# Editing a minibinder against a Ruminococcus DUF6075 protein

The target is a DUF6075 family protein from Ruminococcus, or possibly one domain of it. Its binding site combines a helical face, where hydrophobic and charged side chains mix, with loops rich in aromatic residues.

Target sequence: KMEIIFDSKRHEELFHKLIKKCKRVRADTISVMYLLALACYDEAQASQMFNFESNCICPENFNQPWQTSGSVRAIRLAFVLWNGYPTEEHQEKNNVYNIFGYSEWDKFFLQAIKLRFQI

Starting minibinder, 66 residues: METNLELFERLRRSGGISSFSAKELSKLFRFDEEEILKDLKVLREAGDKEALKEYVKLLMLALKHQ

Folding the sequences together gives this model.
Amino acid sequence: KMEIIFDSKRHEELFHKLIKKCKRVRADTISVMYLLALACYDEAQASQMFNFESNCICPENFNQPWQTSGSVRAIRLAFVLWNGYPTEEHQEKNNVYNIFGYSEWDKFFLQAIKLRFQI
Amino acid sequence: METNLELFERLRRSGGISSFSAKELSKLFRFDEEEILKDLKVLREAGDKEALKEYVKLLMLALKHQ
Repeated sequence: KMEIIFDSKRHEELFHKLIKKCKRVRADTISVMYLLALACYDEAQASQMFNFESNCICPENFNQPWQTSGSVRAIRLAFVLWNGYPTEEHQEKNNVYNIFGYSEWDKFFLQAIKLRFQI
Repeated sequence: METNLELFERLRRSGGISSFSAKELSKLFRFDEEEILKDLKVLREAGDKEALKEYVKLLMLALKHQ
């Protein structure tokens, strides 16, 4: 059983709050909630990116004013992991593979990938 | 034993990451967090954004079939 690393106590606490709101908890939801908890300050921001009633991501709400370059990268990865695999279309439109190599958050991005594929 | 970066460079010379199946890549790519983080840093510092994107593609394709 692998330990989940967190950026901070706030990241960990928000992650668990978001998971409690999920109708179903599977690898896709776990990886998405982990990244949203990293990128978002609170539940309100996370709820802009994921609709807990429909259990689905909200890509239409991307580019909110509170988003930084780091949070944008984390949210893009979350949307990729929700879909399970980037397609050529997603790669071009969402700049998905241009997520890594920019910050110390890369280790959290690797953690999210481990959660998604249950490594 | 071939490192992930050596594998990556070999695949690029051999027609690119996309020319190999994810099943083949999963057998060759090692999920070692320290190695992967080091490789990402090396590629970022080299300034080759396309190589960085291709490395991340290799990572995700290889992990899909773990």

The binder meets this site mainly through its third and fourth helices. Helix 3 lies against target D106, K107, L110 and K114 and reaches the loop at F100 and G101, while helix 4 lies against target Y85 and Y97.

All structures and effects on binding here are computed rather than measured, with each outcome reflecting how a predicted interface is rated. Each step makes one edit to the parent, the best design so far.

## K64R

What happens when lysine 64, near the end of binder helix 4, becomes arginine? K64R is predicted to be neutral. Both side chains rest against target Y85, as suits their similar length and charge. New contacts from binder F31 to target I119 and binder L63 to target I113 bring no clear advantage, and the starting design remains the parent.

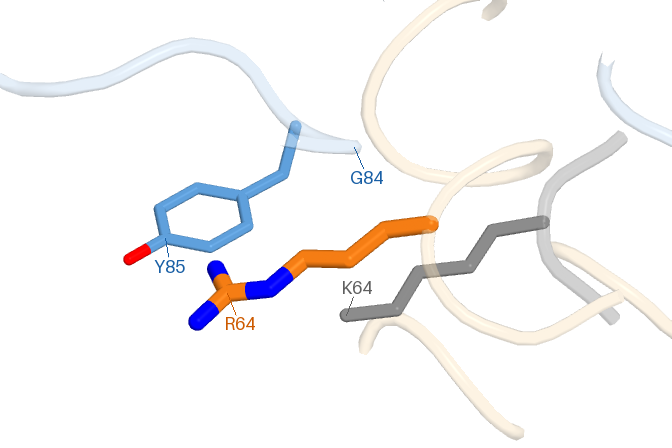
K64R beside target G84 and Y85, with the old side chain in gray, the new one in orange and target residues in blue. Each close-up shows one of several predicted models, with close polar atoms joined by dashes; the text goes by what most predictions agree on, which may be fewer bonds.

## R44M

How does methionine fare in place of arginine 44 on binder helix 3? R44M ranks far lower and is dropped. The arginine lies against target G101 and hydrogen bonds to its backbone, whereas the variant cannot be placed reliably. Methionine is long and flexible but has no side-chain hydrogen bond donor, which may be what is missing.

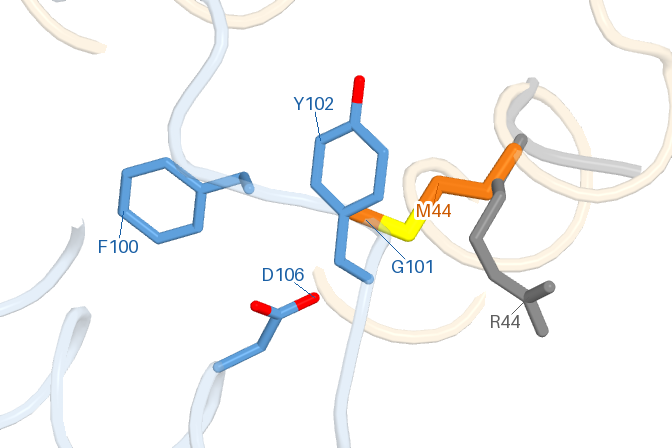
R44M laid onto the parent's pose, near target F100, G101, Y102 and D106.

## R44A

And with alanine at the same position? R44A is computed to be strongly unfavorable, so arginine stays. The variant's binding geometry is uncertain, but a methyl group presumably supplies neither the reach to target G101 nor the hydrogen bond.

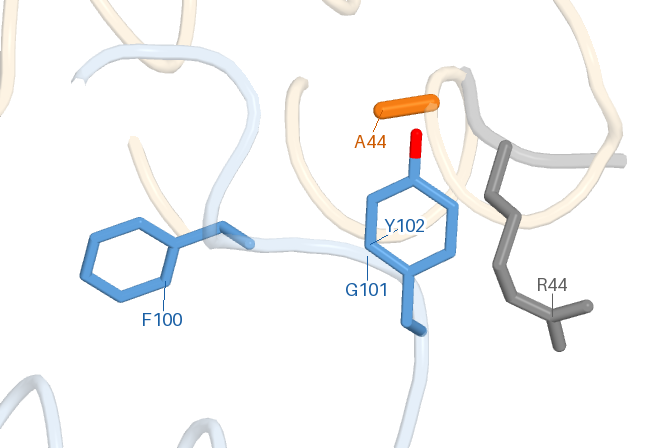
R44A superimposed on the parent's pose, with target F100, G101 and Y102.

## K53L

What does leucine do in place of lysine 53 on binder helix 4? K53L is predicted to diminish binding and is set aside. The lysine leans on target Y97, and no dependable arrangement emerges with leucine. Although leucine often suits an aromatic neighbor, this stretch of target loop may prefer a polar partner.

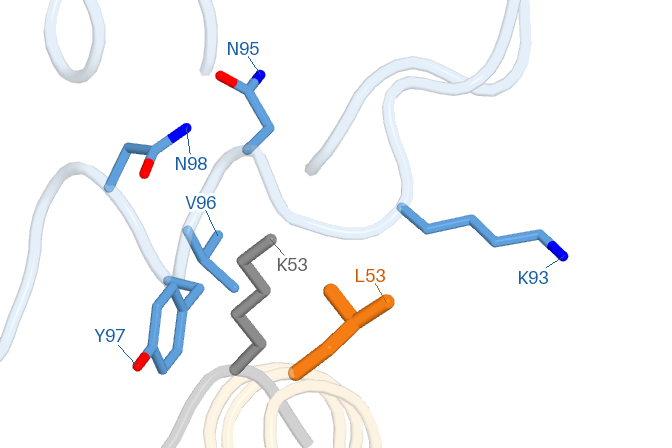
K53L near target K93, N95, V96, Y97 and N98.

## E33K

What follows if glutamate 33 on binder helix 3 becomes lysine? E33K is predicted to be highly deleterious, and the parent stands. The glutamate forms a salt bridge with target K114, while the variant has no trustworthy placement. The likely cause is that two positive charges now face each other where opposite charges paired.

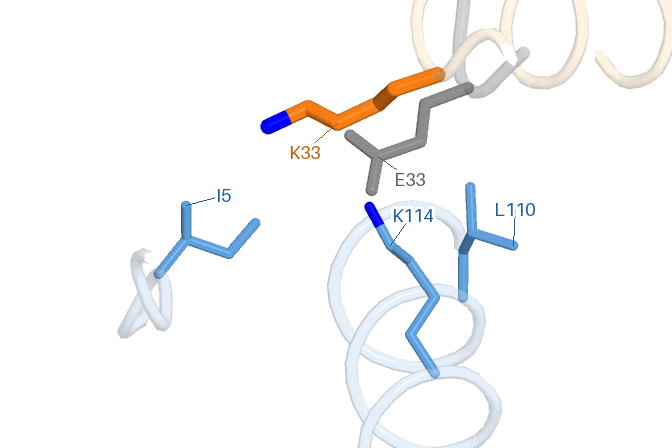
E33K with target I5, L110 and K114.

## R44T

How does threonine compare with arginine at binder position 44? R44T ranks lower and is not kept. Threonine can donate a hydrogen bond, but is probably too short to reach the backbone of target G101 as arginine does. With the modelled complex in doubt, contacts cannot explain why the loss is milder than with methionine or alanine.

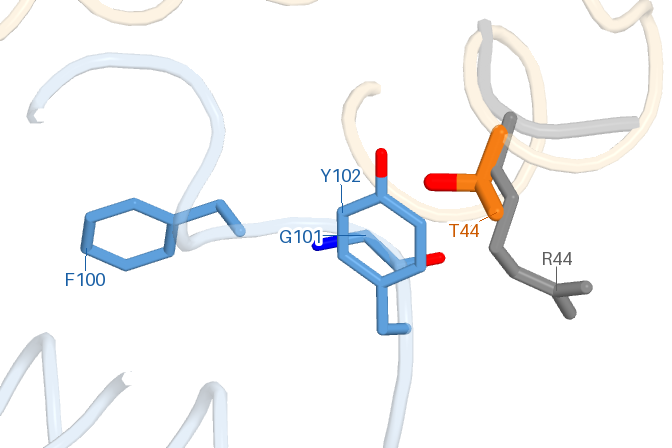
R44T laid onto the parent's pose, beside target F100, G101 and Y102.

## L59W

What comes of putting tryptophan in place of leucine 59 on binder helix 4? Predicted binding falls sharply with L59W, so leucine stays. The leucine only grazes target L110 and I113, and the variant settles into no clear position. Light contact need not mean spare room: the large ring may crowd the interface or the binder's own helices.

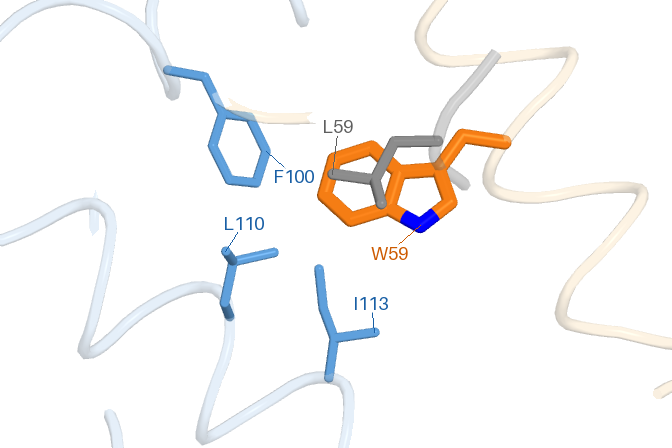
L59W near target F100, L110 and I113.

## L37A

What if leucine 37 on binder helix 3 becomes alanine? L37A ranks far below the parent and is discarded. The leucine nestles against target D106, K107 and L110. The variant's contacts are uncertain, but alanine probably leaves a gap over this part of the target helix.

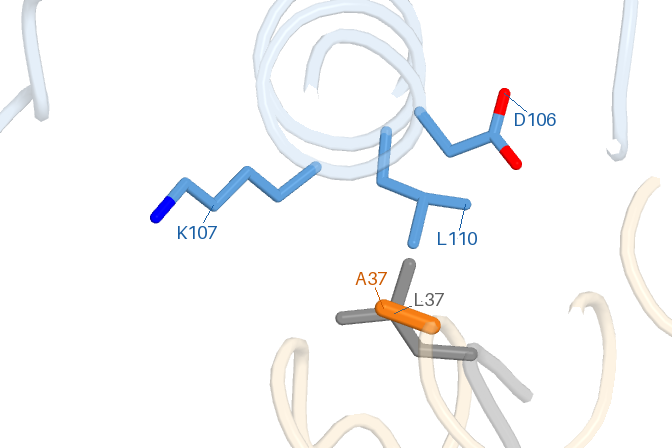
L37A facing target D106, K107 and L110.

## R44L

Where does leucine at binder position 44 leave the design? R44L is computed to be very unfavorable and is not carried forward. Arginine's hold on target G101 gives way to an unreliable model. As with methionine, hydrophobic bulk seems a poor substitute for a long side chain that can bond to the loop backbone.

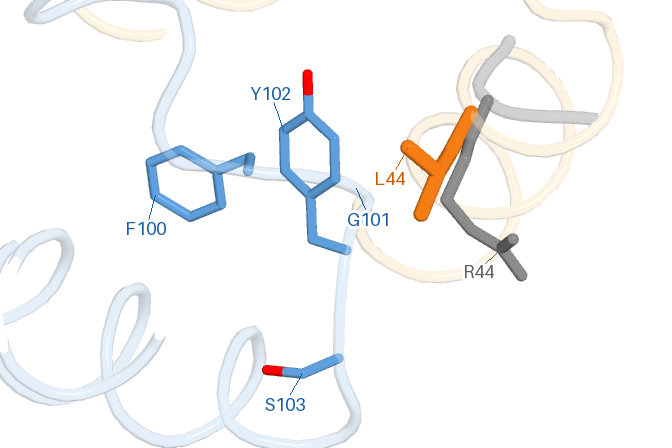
R44L superimposed on the parent's pose, with target F100, G101, Y102 and S103.

## L59V

How does valine do at binder position 59? L59V is predicted to be deleterious, leaving the parent unchanged. Leucine just reaches target L110 and I113, and the variant cannot be positioned with confidence. Valine is shorter and its branching near the backbone suits helices less well, and either could contribute.

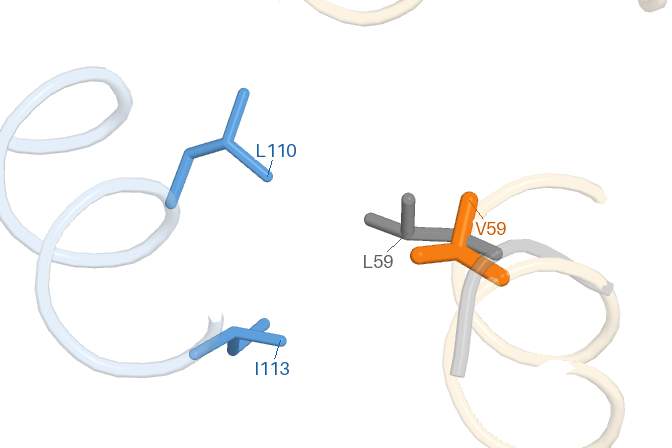
L59V beside target L110 and I113.

## E33D

What follows if binder glutamate 33 becomes aspartate? E33D is predicted to boost binding greatly, and this design becomes the parent. Aspartate keeps the salt bridge with target K114 and adds packing against target L110. Elsewhere, target Y97 gains a contact with binder K49 and loses one with binder V56.

Carrying the same charge on a side chain one carbon shorter may let helix 3 sit more snugly, though the shift near Y97 could also play a part.

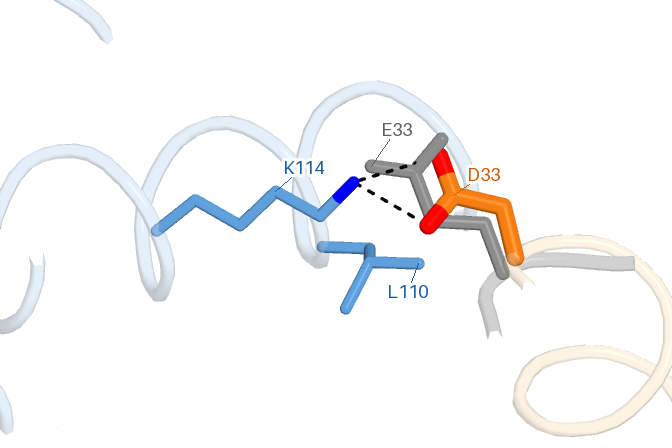
E33D with target L110 and K114.

## D33I

And if that aspartate becomes isoleucine? D33I ranks far lower, so aspartate is retained. The parent's residue both touches target L110 and pairs with target K114, while the variant yields no reliable complex. Isoleucine could offer packing but no charge, and together with E33K this suggests that the position needs an acid.

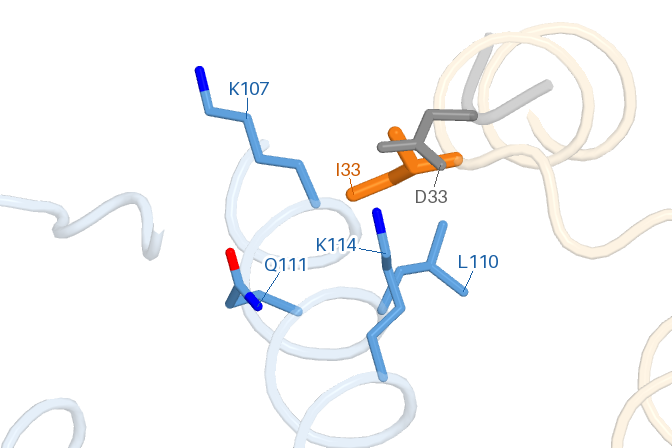
D33I near target K107, L110, Q111 and K114.

## L59K

What does lysine do at binder position 59? L59K is predicted to diminish binding severely and is dropped. In the current parent, leucine sits against target L110 and I113, whereas the variant's placement is unresolved. Burying a charge beside those hydrophobic residues is probably costly. With tryptophan and valine also disfavored, both shape and nonpolar character appear to matter.

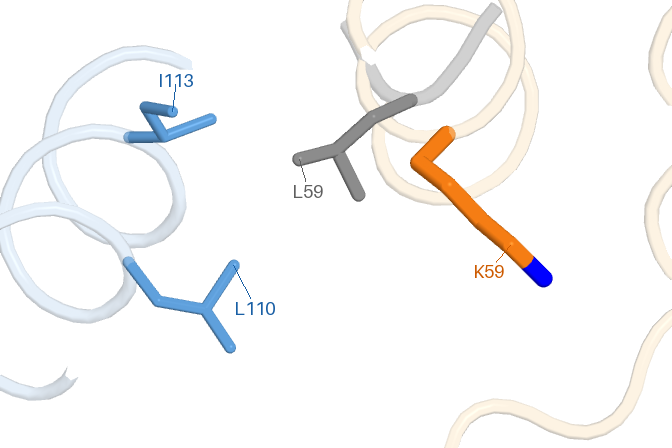
L59K beside target L110 and I113.

## L37H

How does histidine compare with leucine at binder position 37? L37H is computed to be strongly unfavorable, and leucine remains. Its packing against target D106, K107 and L110 has no dependable counterpart in the variant. Despite the nearby charges, this spot seems to want a sizable aliphatic group, which neither a polar ring nor alanine provides.

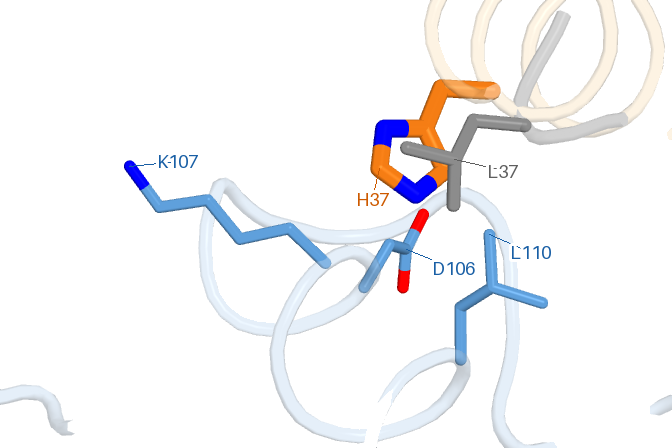
L37H facing target D106, K107 and L110.

## R44E

What happens with glutamate at binder position 44? R44E ranks much lower and is set aside. In this parent, arginine hydrogen bonds to the backbone of target Y97 and lies along F100, G101 and Y102. The variant's geometry is uncertain, but glutamate is shorter, oppositely charged and unable to donate to a backbone carbonyl, so it probably loses that grip.

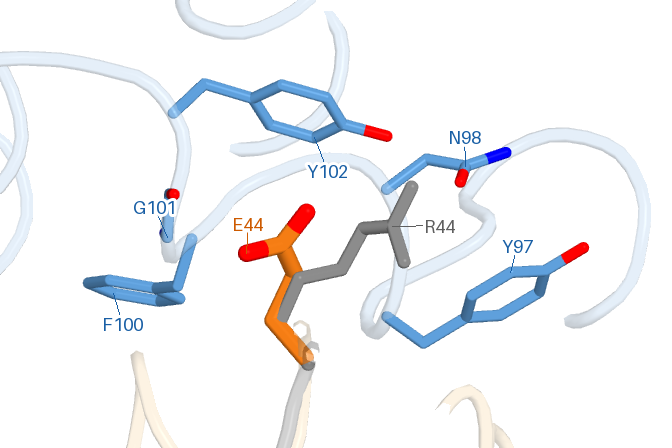
R44E laid onto the parent's pose, among target Y97, N98, F100, G101 and Y102.

## K53N

What does asparagine do in place of binder lysine 53? K53N is predicted to be beneficial and joins E33D in the parent. The lysine by now only brushes target Q91 and V96. Asparagine rests against target N95 and hydrogen bonds to the backbone of V96 and Y97, while binder R44 gains a hydrogen bond to target Y97.

A compact amide can both donate and accept hydrogen bonds, which plausibly suits an exposed loop backbone. The leucine tried earlier can do neither with its side chain.

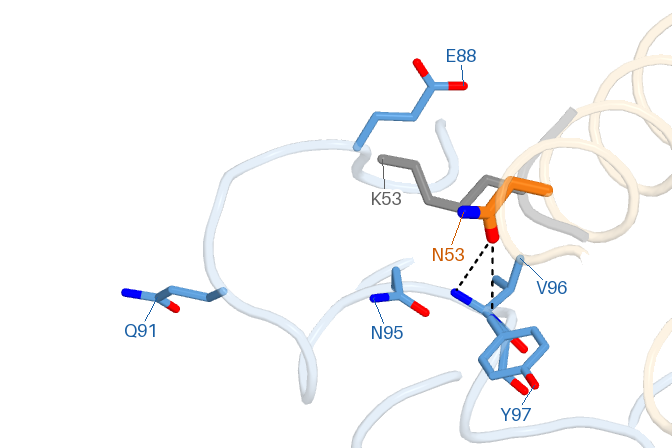
K53N near target E88, Q91, N95, V96 and Y97.

## K49E

What if lysine 49 on binder helix 4 becomes glutamate? K49E ranks higher and is carried forward. Like the lysine, glutamate lies against target Y97, and it adds a hydrogen bond to target N95. Binder R44 also picks up hydrogen bonds to target N98 and the Y97 backbone, and the backbone of binder G47 bonds to target Y97. The benefit may come from this whole network as much as from the glutamate's own bond.

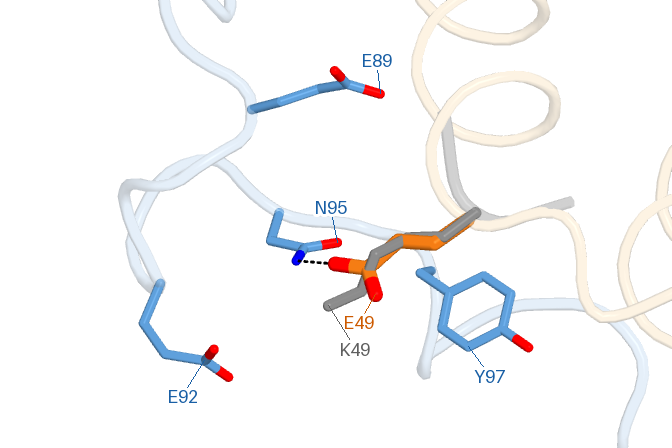
K49E with target E89, E92, N95 and Y97.

## K41R

How does arginine fare in place of lysine 41 on binder helix 3? K41R ranks about level with the parent, which is kept. Lysine makes only glancing contact with target G101, and arginine merely skims G101 and S103. Exchanging one positive side chain for another at the rim apparently changes little.

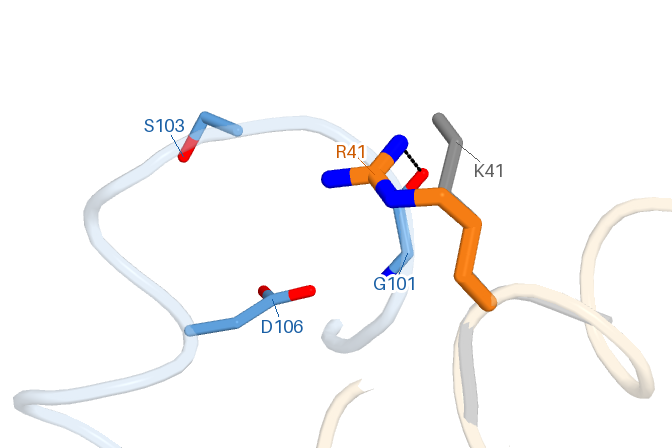
K41R near target G101, S103 and D106.

## The resulting design

The best design carries E33D, K49E and K53N. It ranks far higher than the start, and its interface is predicted with confidence.

Final sequence: METNLELFERLRRSGGISSFSAKELSKLFRFDDEEILKDLKVLREAGDEEALNEYVKLLMLALKHQ

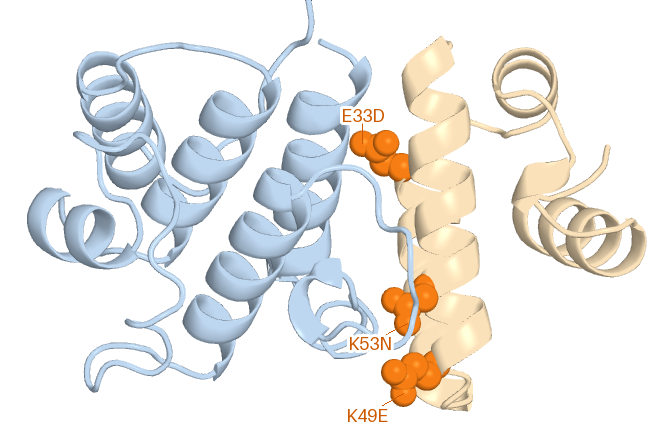
The whole final complex, with the target in pale blue, the binder in pale orange and the side chains changed by E33D, K49E and K53N as orange spheres.

## What this target wants from a binder

On the target's helical face, the predictions favor an acid beside well-fitted hydrophobic packing. Binder position 33 does best as aspartate, pairing with target K114 while touching L110. Leucine is preferred at binder 37, against target D106, K107 and L110, and at binder 59, beside target I113. Binder I36, L40, V56, M60 and L63 extend the modelled packing across target F100, L110, I113 and F117, though no step tests them.

Along the target loop from N95 to Y102, the predictions favor hydrogen bonding. Binder 44 is best as arginine, which stretches along the aromatic residues and bonds to target Y97, N98 and Y102. Asparagine at binder 53 engages the loop backbone, and glutamate at binder 49 bonds to target N95.

The predictions disfavor losing the acid at binder 33, every tested replacement for arginine 44, leucine at 53, and the smaller, bulkier or polar substitutes tried for leucines 37 and 59. Lysine and arginine appear interchangeable at binder 41 and 64.